The site on the GH16 domain of Arabidopsis thaliana putative xyloglucan endotransglucosylase/hydrolase protein 1 posed a problem of mixed chemistry. Its strands offered backbone groups for hydrogen bonding, while the side chains along them ranged from greasy to charged, and a binder had to accommodate both at once.

The target sequence: YEVNGIDQSKVGFDDNYVVTWGQNNVLKLNQGKEVQLSLDHSSGSGFESKNHYESGFFQIRIKVPPKDTSGVVTAFYLTSKGNTHDEVDFEFLGNKEGKLAVQTNVFTNGKGNREQKLALWFDPSKDFHTYAILWNPYQIVLYVDNIPVRVFKNTTSQGMNYPSKPMQVVVSLWNGENWATDGGKSKINWSLAPFKANF

The starting minibinder, 92 residues long: GLDIEIEMELKSENKLEIKVKVDDKEKELEINNEDLNIKVEVEKLDDNLVAVRLIMKNDVAAIPIKLDGDIDDDDVEELLEAFEEVVDEVFN

Computed backbone of the complex, before any changes:
């Protein structure tokens, strides 16, 4: 397998990534070394890696939108796309008062239902923090600030599925108000728009 | 010693909710897994940081807890024993 660590401080955004939607809501900063995504009533935004990967170590720094972000989803994930996709997610499903959490999930052949929601020991909106995915033939490890917070093991020898399709890195900020916070009961407060996340 | 409070509730066959309070630090974890046969380990990561690990057949969940003071081996054992007791109570 390969471990793919890319130091973005030495290359620009356009070398490795392409905006896939919401172009008017993407701001490239610091010569492409930082990207701000925004979400307003008309659109969210997102970008993806140009390359597909079969393994690697994928690291990103994230500062999520501040204040009440009910219904607002900030996402960093690996995905193969399609109806039978493999996928590994970090998702911030919106902050309610006093509840600072990140959700992780793993999809194999289009099947998820492996959500874990973890309360964070810091406020992810106040500064950048590091989120990483190690993916190799043996295991997936999810890290927050270099602490392994989840391990998903390859147990295909025991009849369980494991992500093996080539995947792209995807980052997005979008309107999940119908599902993200309290199962969709907590809606977006548009008076706080635009919501902005920095990467 | 630590002041440890643990609430663990099986919400469905595959969904577990955990609330833990250690001294004044409160953490929550939700887990979805088809095989909730859980073994507990506790690892000291730094002088004031521990991870409680919930080990399942194909998956490991972690609860990192950062305390104000230093953590010794007795504290780690106390936290492990508290979690093992609650897991036994919920699943046995």
């Amino acid at each position: 397998y390969e471990v793919n660590g890319i130091d973005q401080s030495k290359v620009g955004f356009d070398d490795n990534y392409v905006v896939t939607w919401g172009q008017n809501n993407v701001l490239k900063l610091n010569q492409g070394k930082e990207v701000q995504l925004s979400l307003d009533h008309s659109s969210g935004s997102g970008f993806e890696s140009k390359n597909h990967y079969e393994s690697g170590f994928f690291q990103i720094r994230i500062k999520v939108p501040p204040k009440d972000t009910s219904g607002v989803v900030t996402a960093f994930y690996l995905t193969s796309k399609g109806n039978t996709h493999d996928e590994v997610d970090f998702e911030f499903l919106g902050n309610k008062e006093g509840k600072l959490a990140v959700q992780t999930n793993v999809f194999t052949n289009g099947k998820g239902n492996r959500e874990q929601k973890l309360a964070l020991w810091f406020d992810p909106s106040k500064d950048f923090h590091t989120y990483a995915i190690l993916w190799n033939p043996y295991q997936i490890v999810l890290y927050v600030d270099n602490i392994p917070v989840r391990v998903f093991k390859n147990t295909t020898s025991q009849g369980m599925n494991y992500p093996s399709k080539p995947m792209q890195v995807v980052v997005s900020l979008w309107n999940g108000e119908n599902w993200a916070t309290d199962g969709g009961k907590s809606k977006i407060n548009w008076s706080l728009a635009p919501f902005k996340a920095n990467f | 010693g630590l002041d440890i409070e643990i609430e663990m509730e099986l919400k469905s066959e595959n969904k577990l909710e955990i609330k833990v309070k250690v001294d004044d630090k409160e953490k929550e974890l939700e887990i979805n897994n088809e095989d909730l046969n859980i073994k507990v380990e506790v690892e000291k990561l730094d002088d004031n940081l521990v991870a409680v690990r919930l080990i399942m057949k194909n998956d490991v969940a972690a609860i990192p807890i950062k305390l104000d003071g230093d953590i010794d081996d007795d504290d780690v054992e106390e936290l492990l024993e508290a979690f093992e007791e609650v897991v036994d109570e919920v699943f046995n």

All structures and binding changes here came from computational predictions, and none was measured. At the outset, binder strand 3 paired with the target backbone at Glu115, Lys117 and Ala119, while strand 6 and the preceding loop paired with target Val149, Val151 and Lys153. Each candidate was a mutant of the best binder so far, which I call the template.

## Candidate 1: positions 32 and 59

The way I see it, Asn32 to Glu with Asp59 to Thr was a large loss for predicted binding. Glu32 kept the backbone bond to target Glu115 but brought a like charge close to it. Thr59 still hydrogen-bonded to target Gln116, yet gave up the salt bridge to Arg150 and the packing against Phe152. Either mutation could have been costly, and neither was kept.

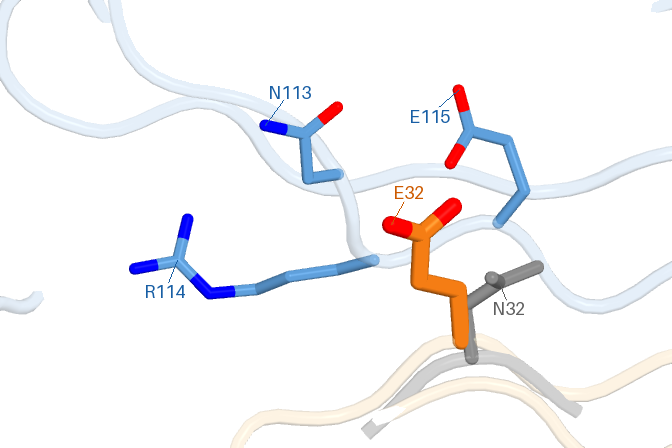
Asn32 to Glu, with the old side chain gray, the new one orange, and target Asn113, Arg114 and Glu115 blue. Here and below, any dashes link polar atoms that lie close in one sampled model; the description keeps to bonds found in a majority of the models.

## Candidate 2: positions 59 and 60

Once Asp59 to Glu and Val60 to Ile were introduced, the design became a slightly tighter binder in the prediction. The longer acid preserved the contacts with target Gln116, Arg150 and Phe152. Ile60 held target Val151 as valine had, and its larger side chain also reached Lys153. The pair became part of the template.

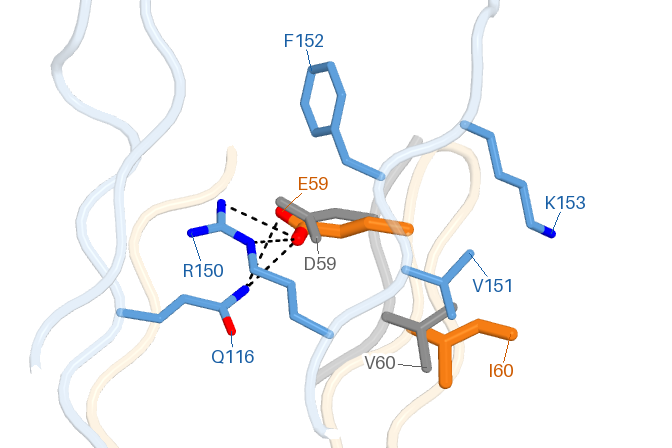
Asp59 to Glu and Val60 to Ile, with target Gln116, Arg150, Val151, Phe152 and Lys153.

## Candidate 3: position 49

With Leu49 to Met, modelled binding came out stronger than for the template. From strand 5, leucine had only grazed target Ile147, whereas methionine packed against both Ile147 and Trp121. Its longer, more flexible chain probably fitted this hydrophobic patch better. Met49 was carried forward.

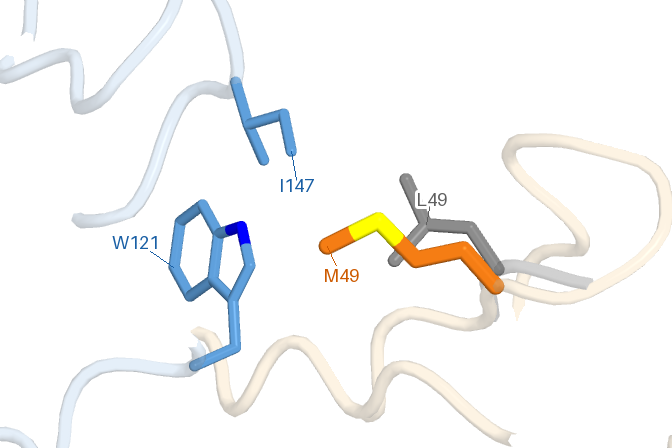
Leu49 to Met beside target Trp121 and Ile147.

## Candidate 4: positions 27, 31, 32 and 58

The expected effect on affinity of Lys27 to Leu, Ile31 to His, Asn32 to His and Asn58 to Tyr was severely detrimental. Leu27 lost lysine's hydrogen bond to the target Leu120 backbone and its contact with Trp121. His31 hydrogen-bonded to target Gln116 where isoleucine had packed, and binder Glu59 lost its own bond to that glutamine. His32 shifted its packing from target Arg114 to Glu115, and Tyr58 added contact with target Thr155. I could not apportion the blame, and the template stood.

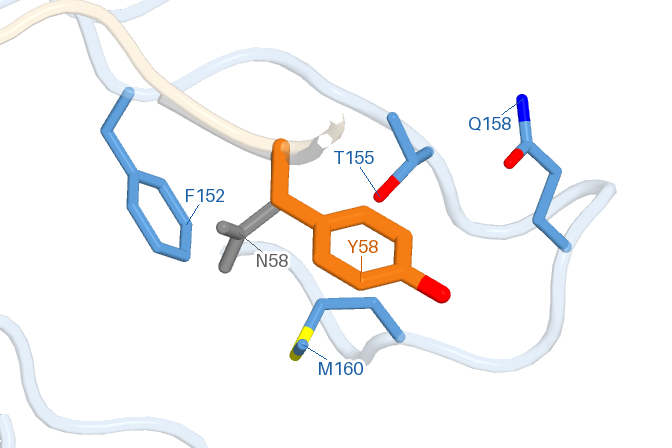
Asn58 to Tyr among target Phe152, Thr155, Gln158 and Met160.

## Candidate 5: position 58

Binding after Asn58 to Pro was reduced, at least as computed. Proline kept this loop's backbone bond to target Lys153 and added packing against Phe152 and Thr155. However, binder Glu59, Ile60 and Lys66 lost contacts with target Gln116, Lys153 and Trp121, respectively. The rigid ring may have unsettled the following strand, and it was not retained.

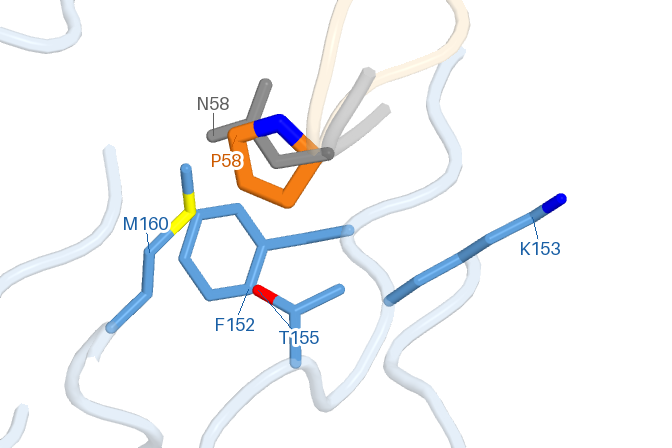
Asn58 to Pro with target Phe152, Lys153, Thr155 and Met160.

## Candidate 6: position 61

As I read it, Ala61 to Thr was a non-event for predicted binding. Alanine had scarcely met target Gln116, while threonine packed and hydrogen-bonded there. Elsewhere, binder Glu34 lost a salt bridge to target Lys111. Perhaps these changes cancelled, or the new bond merely replaced one to water. Ala61 stayed.

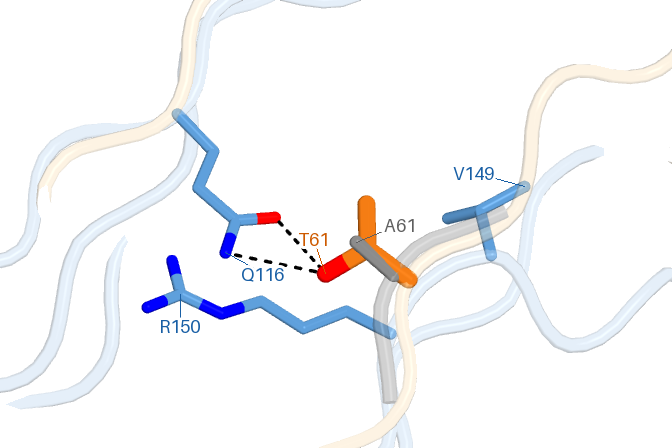
Ala61 to Thr near target Gln116, Val149 and Arg150.

## Candidate 7: positions 29, 58, 59 and 64

Once Leu29 to Val, Asn58 to Glu, Glu59 to Asp and Pro64 to Phe went in, the binder was predicted to be slightly weaker. Glu58 gained a salt bridge to target Arg114, Asp59 kept the previous acid's partners, and Phe64 reached target Ile147. But Val29 no longer packed against target Leu118, and binder Glu28 lost its backbone bond to target Ala119. The strand 3 losses may have outweighed the gains. The template was unchanged.

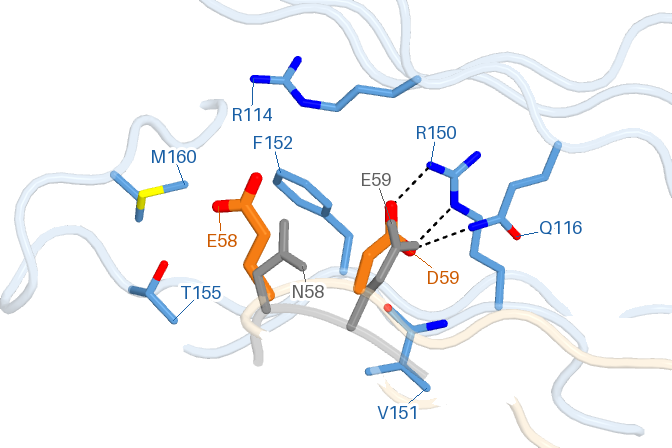
Asn58 to Glu and Glu59 to Asp, with target residues including Arg114, Gln116, Arg150 and Phe152.

## Candidate 8: position 58

With Asn58 to Ile, computed binding came out slightly weaker than for the template. Isoleucine met target Lys153 and Met160 just as asparagine had, although binder Ile31 lost its packing against target Gln116. The local contacts offered no clear explanation, and Asn58 remained.

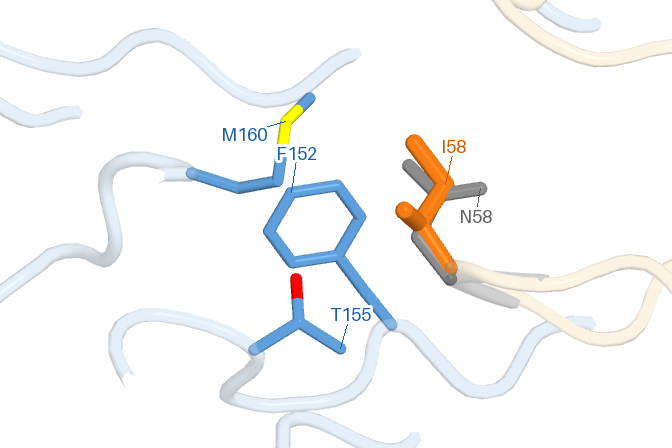
Asn58 to Ile beside target Phe152, Thr155 and Met160.

## Candidate 9: positions 53, 58, 60 and 66

No real effect on affinity was expected from Arg53 to Phe, Asn58 to Asp, Ile60 to Val and Lys66 to Asp together. Position 53 still only brushed target Pro148, and position 66 still lay against target Trp121. Asp58 gained a salt bridge to target Arg114, but Val60 lost target Lys153, and binder Lys27 let go of target Leu120 and Trp121. Gains and losses possibly balanced, and none of the mutations was adopted.

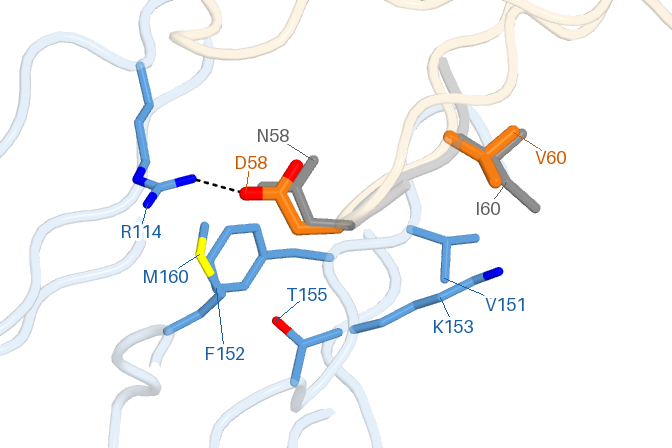
Asn58 to Asp and Ile60 to Val, with target residues including Arg114, Val151, Lys153 and Met160.

## Candidate 10: positions 12, 57, 64 and 71

Predicted binding after Ser12 to Thr, Lys57 to Pro, Pro64 to Ile and Ile71 to Leu was, tentatively, a little improved. Ile64 retained target Trp121 and Val149 while trading Leu118 for Ile147. Position 57 stayed at the fringe of the interface, and positions 12 and 71 had no persistent target contact before or after. The contacts did not single out a cause. All four mutations entered the template.

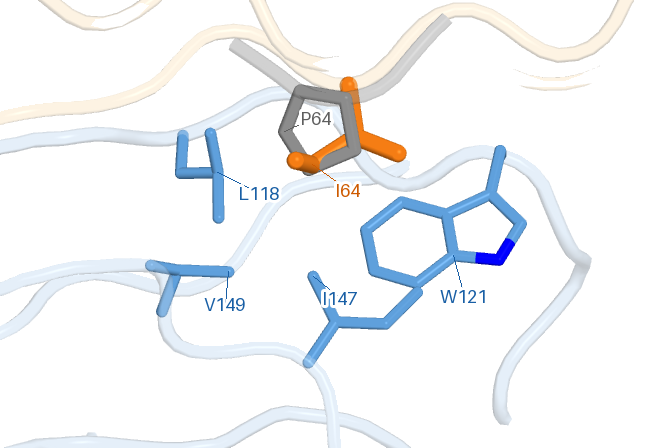
Pro64 to Ile among target Leu118, Trp121, Ile147 and Val149.

## Candidate 11: position 28

To my eye, Glu28 to Arg made no real difference to modelled binding. A salt bridge with target Lys99 gave way to neighbouring positive charges, while the backbone bond to target Ala119 survived. This suggested that charge mattered little here. The template kept Glu28.

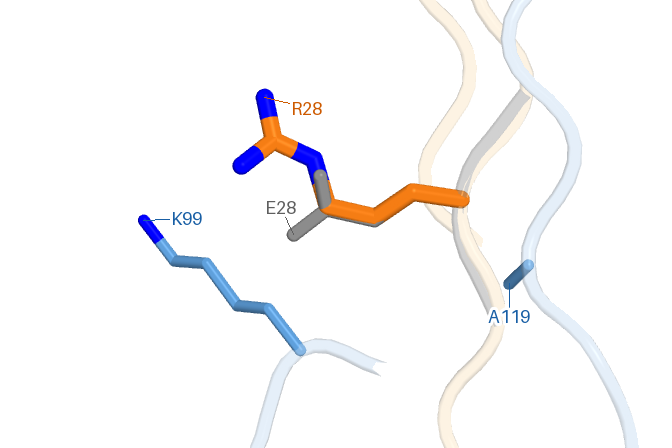
Glu28 to Arg with target Lys99 and Ala119.

## Candidate 12: position 64

Once Ile64 to Pro was introduced, the binder was computed to be neither tighter nor weaker. The restored proline packed against target Leu118 and Trp121, giving up Ile147 and Val149. Either side chain apparently served, so Ile64 alone was unlikely to explain candidate 10's gain. The template retained isoleucine.

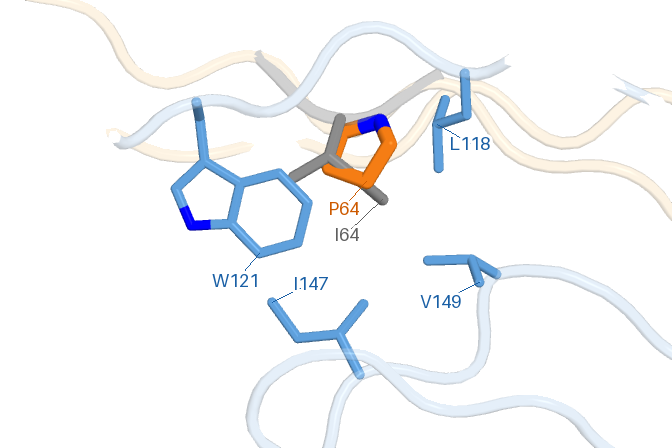
Ile64 to Pro among target Leu118, Trp121, Ile147 and Val149.

## Candidate 13: position 60

With Ile60 to Val, predicted binding came out about equal to the template's. Valine lost the contact with target Lys153 but kept both the packing and the backbone bond at Val151. The extra reach thus seemed dispensable, hinting that Glu59 had contributed in candidate 2, though that mutation was never tested alone. Ile60 stayed.

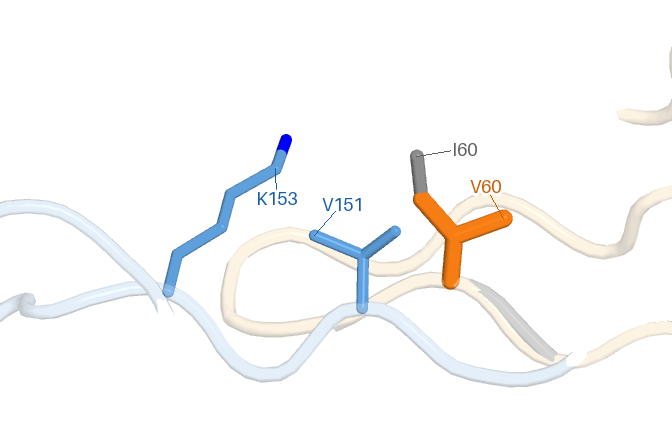
Ile60 to Val beside target Val151 and Lys153.

## Candidate 14: positions 27 and 29

The expected effect on affinity of Lys27 to Leu with Leu29 to Val was negligible. Leu27 kept target Ala119 but lost Leu120 and Trp121, Val29 came away from target Leu118, and binder Glu28 lost its backbone bond to target Ala119. The contacts did not explain this tolerance, which cautioned against blaming these same mutations for candidates 4 and 7. Neither was kept.

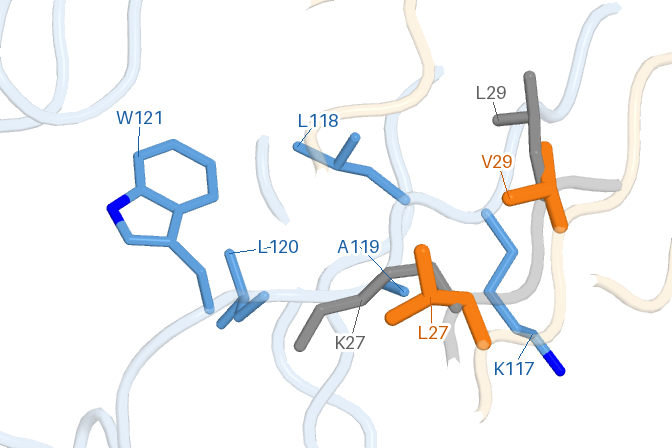
Lys27 to Leu and Leu29 to Val along target Lys117 through Trp121.

## The resulting design and the target's preferences

The best design was candidate 10, with a confidently modelled interface and far better predicted binding than the start. It carried Ser12 to Thr, Leu49 to Met, Lys57 to Pro, Asp59 to Glu, Val60 to Ile, Pro64 to Ile and Ile71 to Leu.

Its sequence: GLDIEIEMELKTENKLEIKVKVDDKEKELEINNEDLNIKVEVEKLDDNMVAVRLIMPNEIAAIIIKLDGDLDDDDVEELLEAFEEVVDEVFN

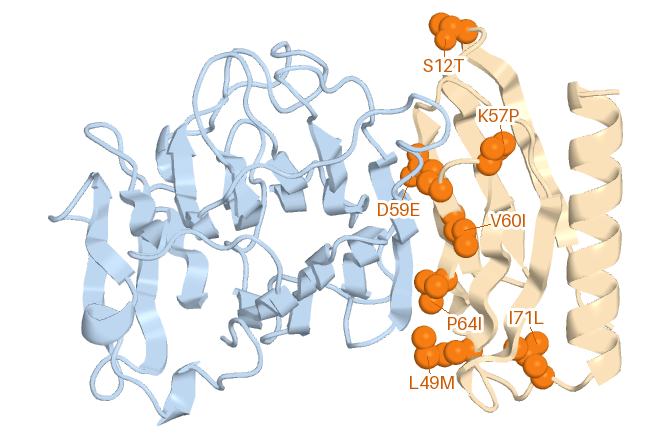
The final complex, with the target pale blue, the binder pale orange and side chains that differ from the start as orange spheres.

The predictions favored a binder built on backbone pairing, with positions 28, 30 and 32 along target Ala119, Lys117 and Glu115, and positions 58, 60 and 62 along target Lys153, Val151 and Val149. The clearest side-chain gain was methionine at 49, reaching toward target Trp121. The favored designs also had an acid at 59 facing target Arg150, valine or isoleucine at 60, and isoleucine or proline at 64 on the hydrophobic patch. Asparagine at 58 was preferred to proline and, slightly, to isoleucine, whereas positions 27 to 29 and 61 tolerated substitution.

The combinations to avoid, by these predictions, were an acid at 32 beside target Glu115 together with loss of the acid at 59, and histidines at 31 and 32 together with Leu27 and Tyr58 in the binder. Simply adding a hydrogen bond or salt bridge did not reliably improve predicted binding.